Q: The target is a barnase inhibitor from an unclassified Pseudanabaena, possibly just one domain of it: MAKHITQLLPVKPLADQNTKIFYLDGREIQDKQSFLQKVAEVMQFPDYFGYNWDAFEECITDLDWCPAAQYILIYDYPEAFSTAEPEEWMIAYDILRLAVEYWQSTDTPLGVLLFGETLTDRTL

The starting binder is a nanobody: QVQLVESGGGLVQAEGSLRLSCLVSGDTSNYRSIGWYRQAPGKQREFVARIFKDGYILYADSVRGRFTISKDNSKKTLYLQMGSLQPEDTAVYYCRLSSGTSYWGQGTQVTVSS

Predicted structure:
Amino acid sequence: MAKHITQLLPVKPLADQNTKIFYLDGREIQDKQSFLQKVAEVMQFPDYFGYNWDAFEECITDLDWCPAAQYILIYDYPEAFSTAEPEEWMIAYDILRLAVEYWQSTDTPLGVLLFGETLTDRTL
Amino acid sequence: QVQLVESGGGLVQAEGSLRLSCLVSGDTSNYRSIGWYRQAPGKQREFVARIFKDGYILYADSVRGRFTISKDNSKKTLYLQMGSLQPEDTAVYYCRLSSGTSYWGQGTQVTVSS
Repeated sequence: MAKHITQLLPVKPLADQNTKIFYLDGREIQDKQSFLQKVAEVMQFPDYFGYNWDAFEECITDLDWCPAAQYILIYDYPEAFSTAEPEEWMIAYDILRLAVEYWQSTDTPLGVLLFGETLTDRTL
Repeated sequence: QVQLVESGGGLVQAEGSLRLSCLVSGDTSNYRSIGWYRQAPGKQREFVARIFKDGYILYADSVRGRFTISKDNSKKTLYLQMGSLQPEDTAVYYCRLSSGTSYWGQGTQVTVSS
């Protein structure tokens, strides 16, 4: 059973000025490698990032190079990836979900908002 | 201030084992995780293994099943037990503590001969 997150609108900006917002434009993200390249650029992953799923999970649960009181990742057009490579998409989705769960146990939460035509937002 | 001192590196034959230690000193009350990274000659530093404060562990695919990360909080020491070592594991191994700021050790050399 796969979860589908669709959020038509709205994305409500937080009032806290200590929020770091990352925008990931998914229109040209159709596979694992383009996803890892774009997310590393957007989230400023350090030069030791190894462009694999283990490295992605390590970096997204770290963020020491981008200190903030909270984080928001906006992933626009995720269906380009999810329809082109659904098995790799599920791995990316699971890591994002686990990262959200990890950060909620800390004082610096991470939110992820997926904006897709057929996705329902189930942000934790 | 946090300080990290690695030890246990050395020369070992292929298929051998080695145990690295990282002694942590200073105020670590708010740390998030601690782990190992390595840098081979002419390559970028890469992630090896990381253990979170709550005990969750991440491994790089290249070491999964061969290396074991662990910590002893009473001794303030992080360990990396390395087994089935191969020449491509030759690198300087660094300990890193994450607390909203990164602290790095000086590194310890591991050399695996064929």

How does it sit on the target?

A: All structures and binding changes here are computed, not measured. Numbering runs sequentially along each chain, without an antibody scheme. The binder covers an acidic patch: target D54, E57, E58, T61 and D62 in helices, with Y48 and D64 in loops and Y102 and W103 nearby. Its CDR loops bring R32, R50 and R96 to the acids, while its framework residues Y37, R45, F47 and W104 lie against target Y48 or E58.

Q: Binder F52 in CDR2 rests against target T61 and Y102, and S98 in CDR3 hydrogen-bonds to target D64. How does F52L with S98D change binding?

A: It is predicted to erode binding sharply, leaving no reliable placement. Losing the ring or putting an acid beside D64 could each be responsible.

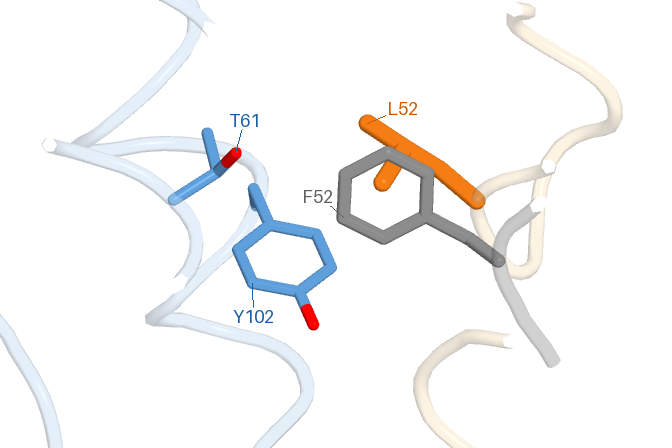
F52L beside target T61 and Y102, with the old side chain gray, the new one orange and target residues blue. Dashes in these pictures mark polar contacts in a single prediction; the text counts only contacts that most of the models share.

Q: Binder R32 in CDR1 forms a salt bridge with target D64 and leans on W103, while S99 in CDR3 grazes D64. Would R32Y with S99Y tighten or loosen the grip?

A: Loosen it greatly, the model predicts, with no dependable pose. Lost charge or added bulk may be the cause.

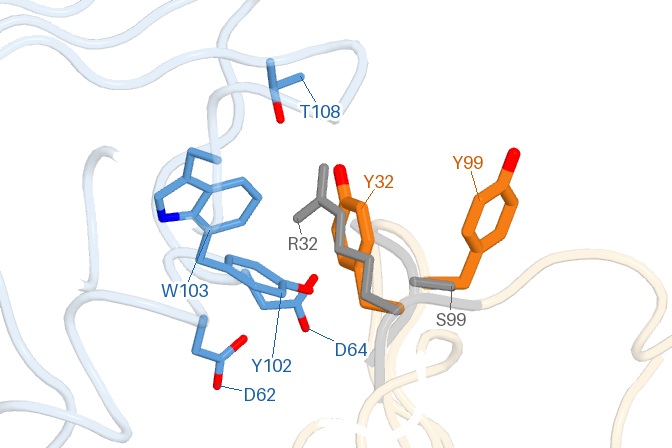
R32Y and S99Y with target D62, D64, Y102, W103 and T108.

Q: The backbone of binder G100, in CDR3, hydrogen-bonds to target D64. Is G100Y enhancing, neutral or detrimental for affinity?

A: Strongly detrimental, as computed, and the placement becomes uncertain. Tyrosine may crowd the loop or disfavor a backbone shape that glycine adopts easily.

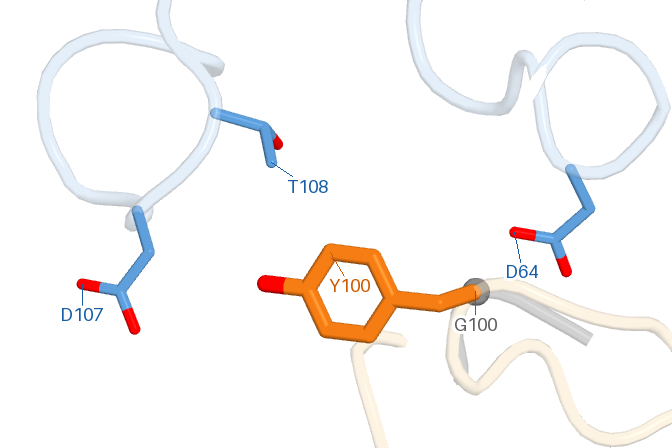
G100Y with target D64, D107 and T108.

Q: Binder R50 in CDR2 forms a salt bridge with target E58, hydrogen-bonds to T61 and the backbones of both, and lies against D62. What does R50E do, paired with F52D at the ring touching target T61 and Y102?

A: Predicted binding erodes severely, and no convincing complex emerges. Two new acids facing an acidic surface probably repel it.

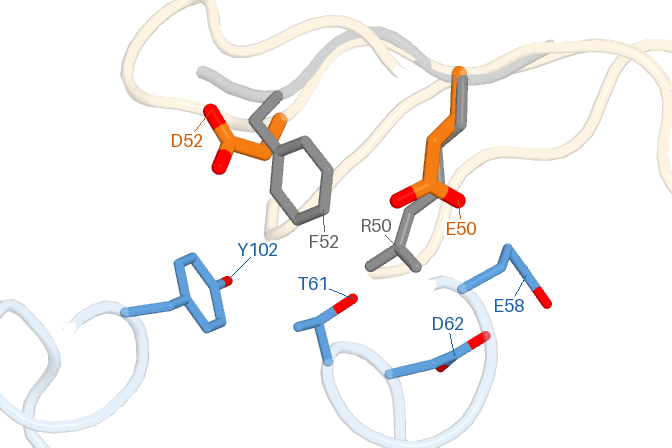
R50E and F52D, overlaid on the earlier pose, with target E58, T61, D62 and Y102.

Q: Binder L58 in CDR2 lies against target E57 and E58. Would L58T with R50Q, replacing the arginine at target E58, T61 and D62, tighten or loosen the grip?

A: Loosen it, by prediction. The binder sits differently, with Q50 grazing target A80 and T58 brushing target R27, E28 and Q30. Glutamine can hydrogen-bond but lacks the charge that may hold the original pose, though L58T could also contribute.

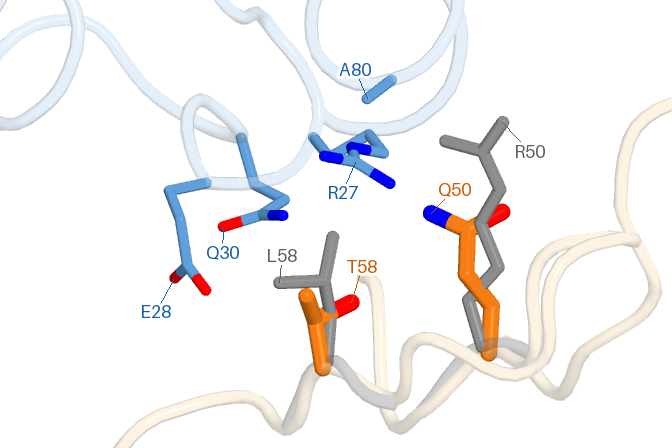
R50Q and L58T with target R27, E28, Q30 and A80, the earlier binder overlaid on the variant's pose.

Q: How would you classify R50H alone, at that same contact with target E58, T61 and D62?

A: Detrimental to predicted affinity. The pose changes, and H50 lies against target M90. Histidine is shorter and mostly uncharged, so it is probably a poor partner for the acids.

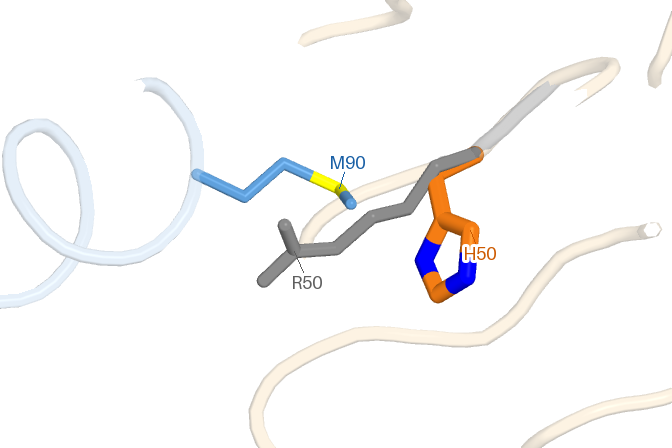
R50H with target M90, the earlier binder overlaid on the variant's pose.

Q: In CDR3, binder G100 bonds to target D64 through its backbone, and T101 only skims it. How does G100K with T101L change binding?

A: It erodes modelled binding badly, with no trustworthy pose. A positive charge near D64 seems insufficient, perhaps because the loop needs its glycine, although T101L is not tested separately.

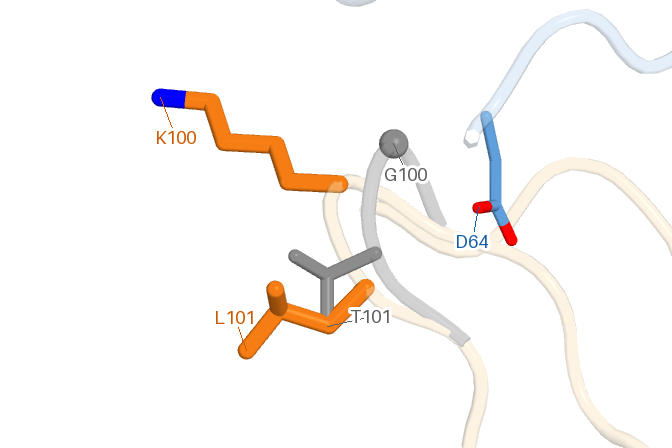
G100K and T101L with target D64.

Q: Would R32N, replacing the binder arginine that meets target D64 and W103, tighten or loosen the grip?

A: It is expected to loosen it greatly, and the model cannot place the binder with confidence. Asparagine is polar, but likely lacks the reach and charge to serve both partners.

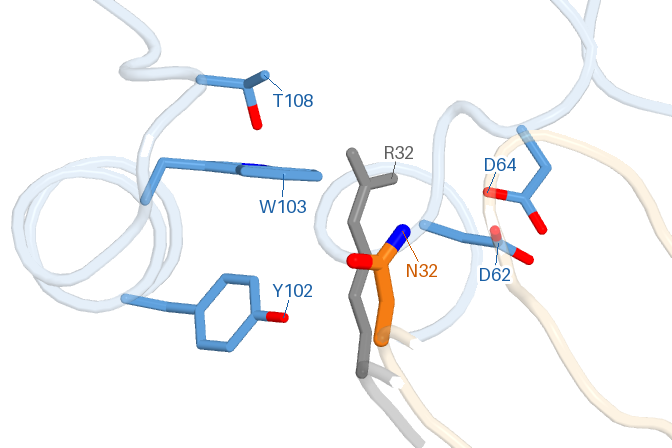
R32N with target D62, D64, Y102, W103 and T108.

Q: Binder R96 in CDR3 forms salt bridges with target E58, D62 and D64. How do you classify R96D together with R32Y, at the contact with target D64 and W103?

A: Highly detrimental in the prediction. The binder adopts another pose, where D96 has no consistent partner and Y32 just brushes target R97. Removing two positive charges and adding a negative one probably spoils the match to the acidic patch.

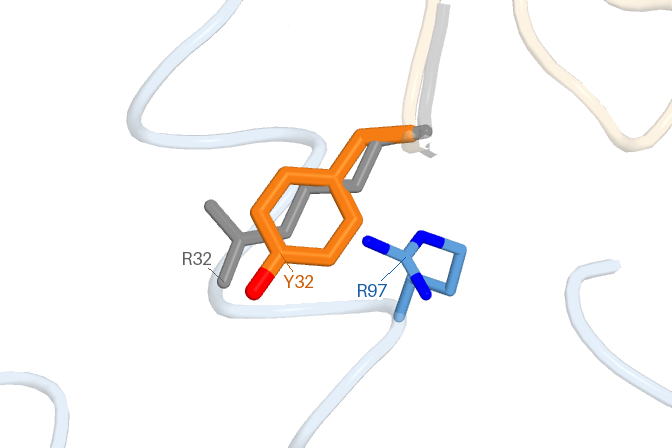
R32Y with target R97, the earlier binder overlaid on the variant's pose.

Q: G100A adds just a methyl group where the binder's backbone bonds to target D64. What happens to binding?

A: It is predicted to erode steeply, with no reliable pose. Since alanine fares poorly like the larger residues, this spot probably needs glycine's tiny size or backbone freedom.

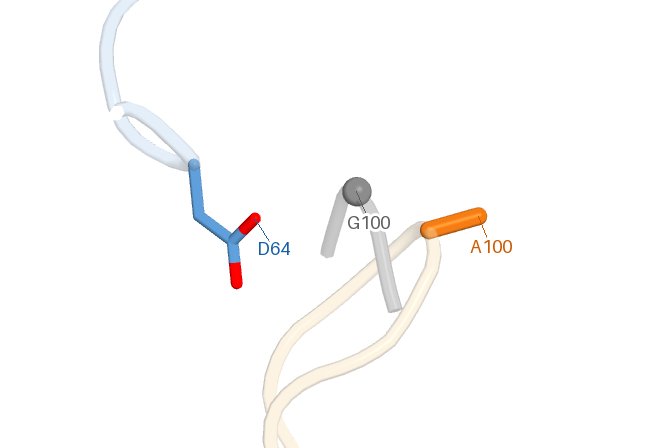
G100A with target D64.

Q: Would R50M tighten or loosen the grip where the binder's arginine meets target E58, T61 and D62?

A: Loosen it considerably, according to the model, which finds no convincing placement. Methionine is long and flexible but uncharged, suggesting that length alone is not enough.

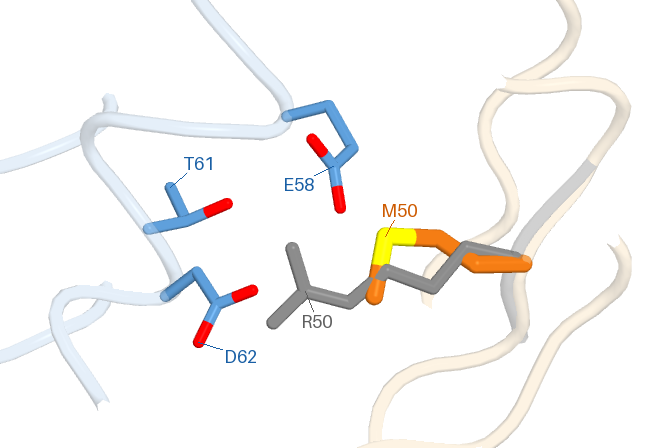
R50M, overlaid on the earlier pose, with target E58, T61 and D62.

Q: Binder F52 touches target T61 and Y102, and binder T101 grazes target D64. Is F52W with T101R enhancing, neutral or detrimental?

A: Very detrimental, as modelled, and the pose is uncertain. Tryptophan may be too big for the spot, or arginine may disturb CDR3; the pair does not tell us which.

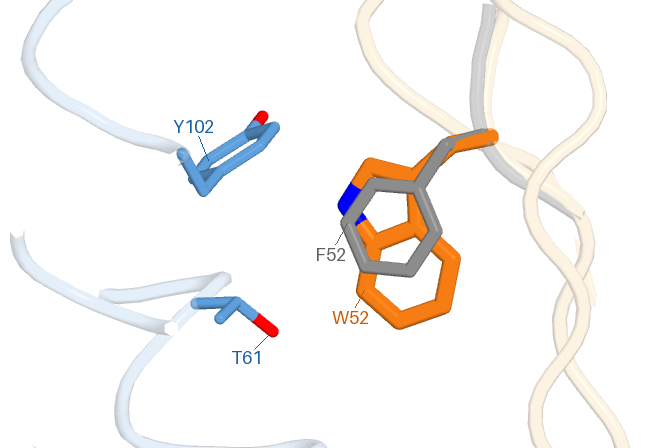
F52W with target T61 and Y102.

Q: How does R32L change binding, given the binder arginine's contacts with target D64 and W103?

A: Computed binding erodes sharply, with no dependable complex. Leucine might suit a tryptophan neighbor, but it cannot form the salt bridge, which appears to matter.

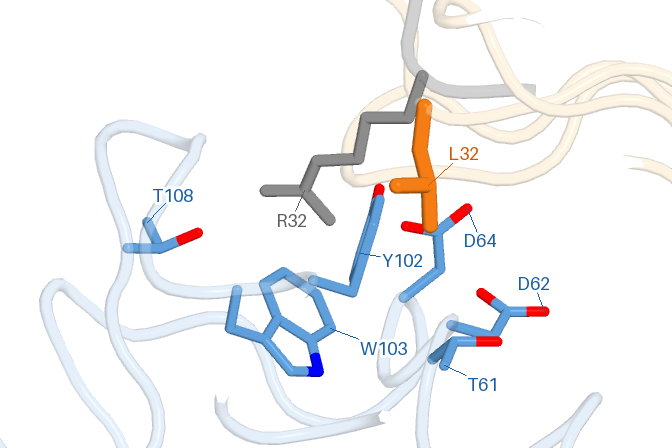
R32L, overlaid on the earlier pose, with target T61, D62, D64, Y102, W103 and T108.

Q: Binder Y59 in CDR2 skims target D54. Would Y59M with R50K, at the contact with target E58, T61 and D62, tighten or loosen the grip?

A: Tighten it, the model predicts. This variant becomes the best design so far, and both swaps carry forward. K50 lies against target E58 and forms salt bridges with it and D62, giving up arginine's hydrogen bonds, while M59 still only skims D54. Keeping the positive charge plausibly preserves the pose, but neither swap can take the credit alone.

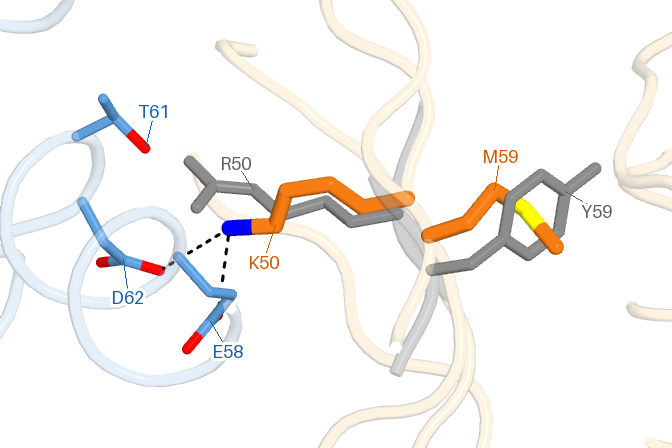
R50K and Y59M with target E58, T61 and D62.

Q: On that new background, how do you classify R32Y by itself, replacing the binder's contact with target D64 and W103?

A: Strongly detrimental to predicted affinity, with no trustworthy placement. Aromatic, polar and aliphatic replacements all fare poorly here, which points to a need for arginine's charge and reach.

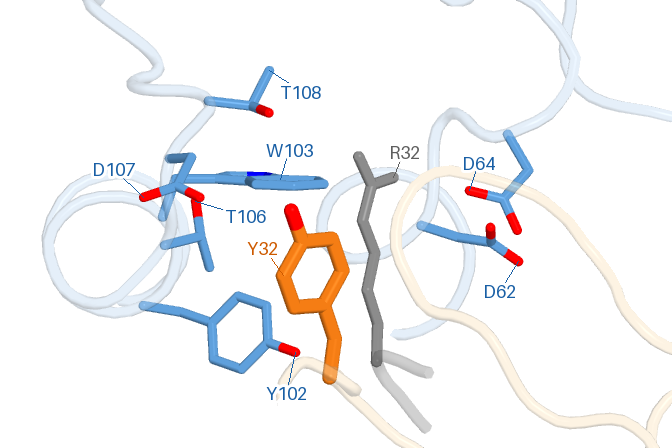
R32Y with target D62, D64, Y102, W103, T106, D107 and T108.

Q: Binder L58 rests against target E57 and E58. How does L58I change binding?

A: It boosts predicted binding and joins R50K and Y59M in the best design so far. Isoleucine touches the same residues, so the contacts do not explain the gain. Its branching near the backbone may suit the binder's strand.

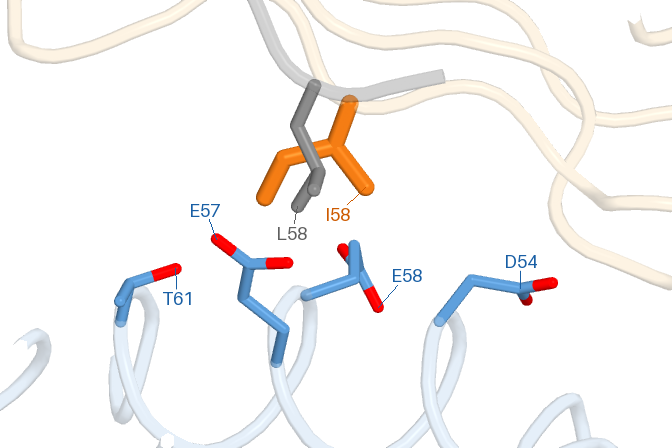
L58I with target D54, E57, E58 and T61.

Q: Binder Y56 in CDR2 hydrogen-bonds to target E57 and lies against it, while binder S99 grazes target D64. Would Y56I with S99A tighten or loosen the grip?

A: Loosen it greatly, by prediction. I56 makes no lasting contact, and A99 still grazes D64. Binder K50 gains a hydrogen bond to the target's E58 backbone but loses its salt bridge with D62. Losing tyrosine's hold on E57 is the likeliest cause, though it is not isolated.

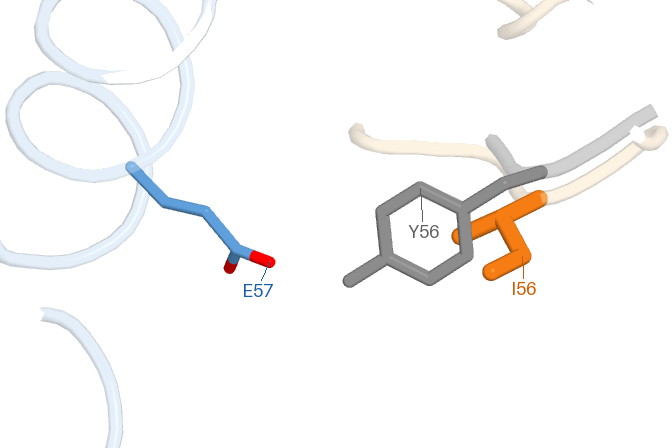
Y56I with target E57.

Q: Binder R96 forms salt bridges with target E58, D62 and D64. Is R96K enhancing, neutral or detrimental?

A: Enhancing, as computed, so it is kept. K96 retains the bridges to target E58 and D62, gives up D64 and hydrogen-bonds to Y48. Binder K50 trades its D62 bridge for hydrogen bonds to target T61 and the E58 backbone, and binder I58 loses touch with E58. The slimmer lysine may let the charged groups fit together better.

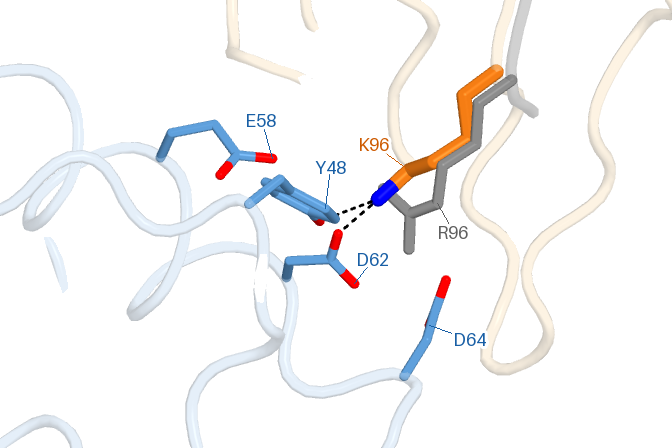
R96K with target Y48, E58, D62 and D64.

Q: Which design is best overall?

A: The one carrying R50K, L58I, Y59M and R96K, with a confidently modelled interface and far better predicted binding than the start: QVQLVESGGGLVQAEGSLRLSCLVSGDTSNYRSIGWYRQAPGKQREFVAKIFKDGYIIMADSVRGRFTISKDNSKKTLYLQMGSLQPEDTAVYYCKLSSGTSYWGQGTQVTVSS

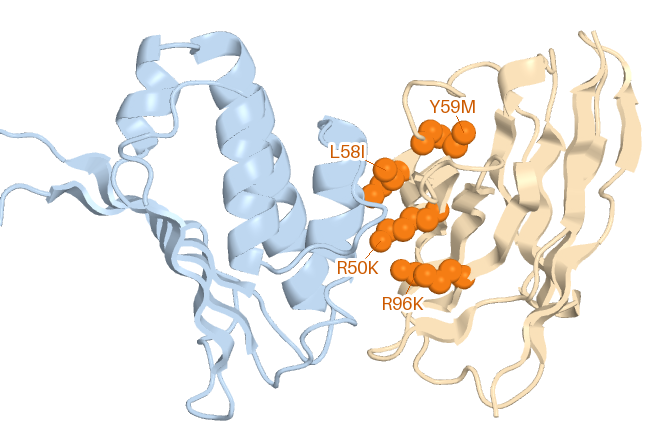
The whole final complex, target pale blue and binder pale orange, with side chains that differ from the start as orange spheres.

Q: What does this target want from a binder?

A: The predictions favor positive charges facing its acids: arginine at binder position 32 for target D64 and W103, lysine at 96 for target E58, D62 and Y48, and a positive residue at 50 for target E58 and T61, with lysine in the best design. They favor glycine at binder position 100, whose backbone joins binder S98 and S102 in bonding to target D64, and isoleucine at 58 against target E57.

Binder F52, against target T61 and Y102, and binder Y56, at target E57, look worth keeping, though they are only ever changed alongside other residues. The framework contacts with target Y48, D54 and E58 persist but are untested.

The predictions argue against uncharged replacements at binder positions 32 and 50, any side chain at 100 and, from paired swaps only, new acids facing this already acidic surface.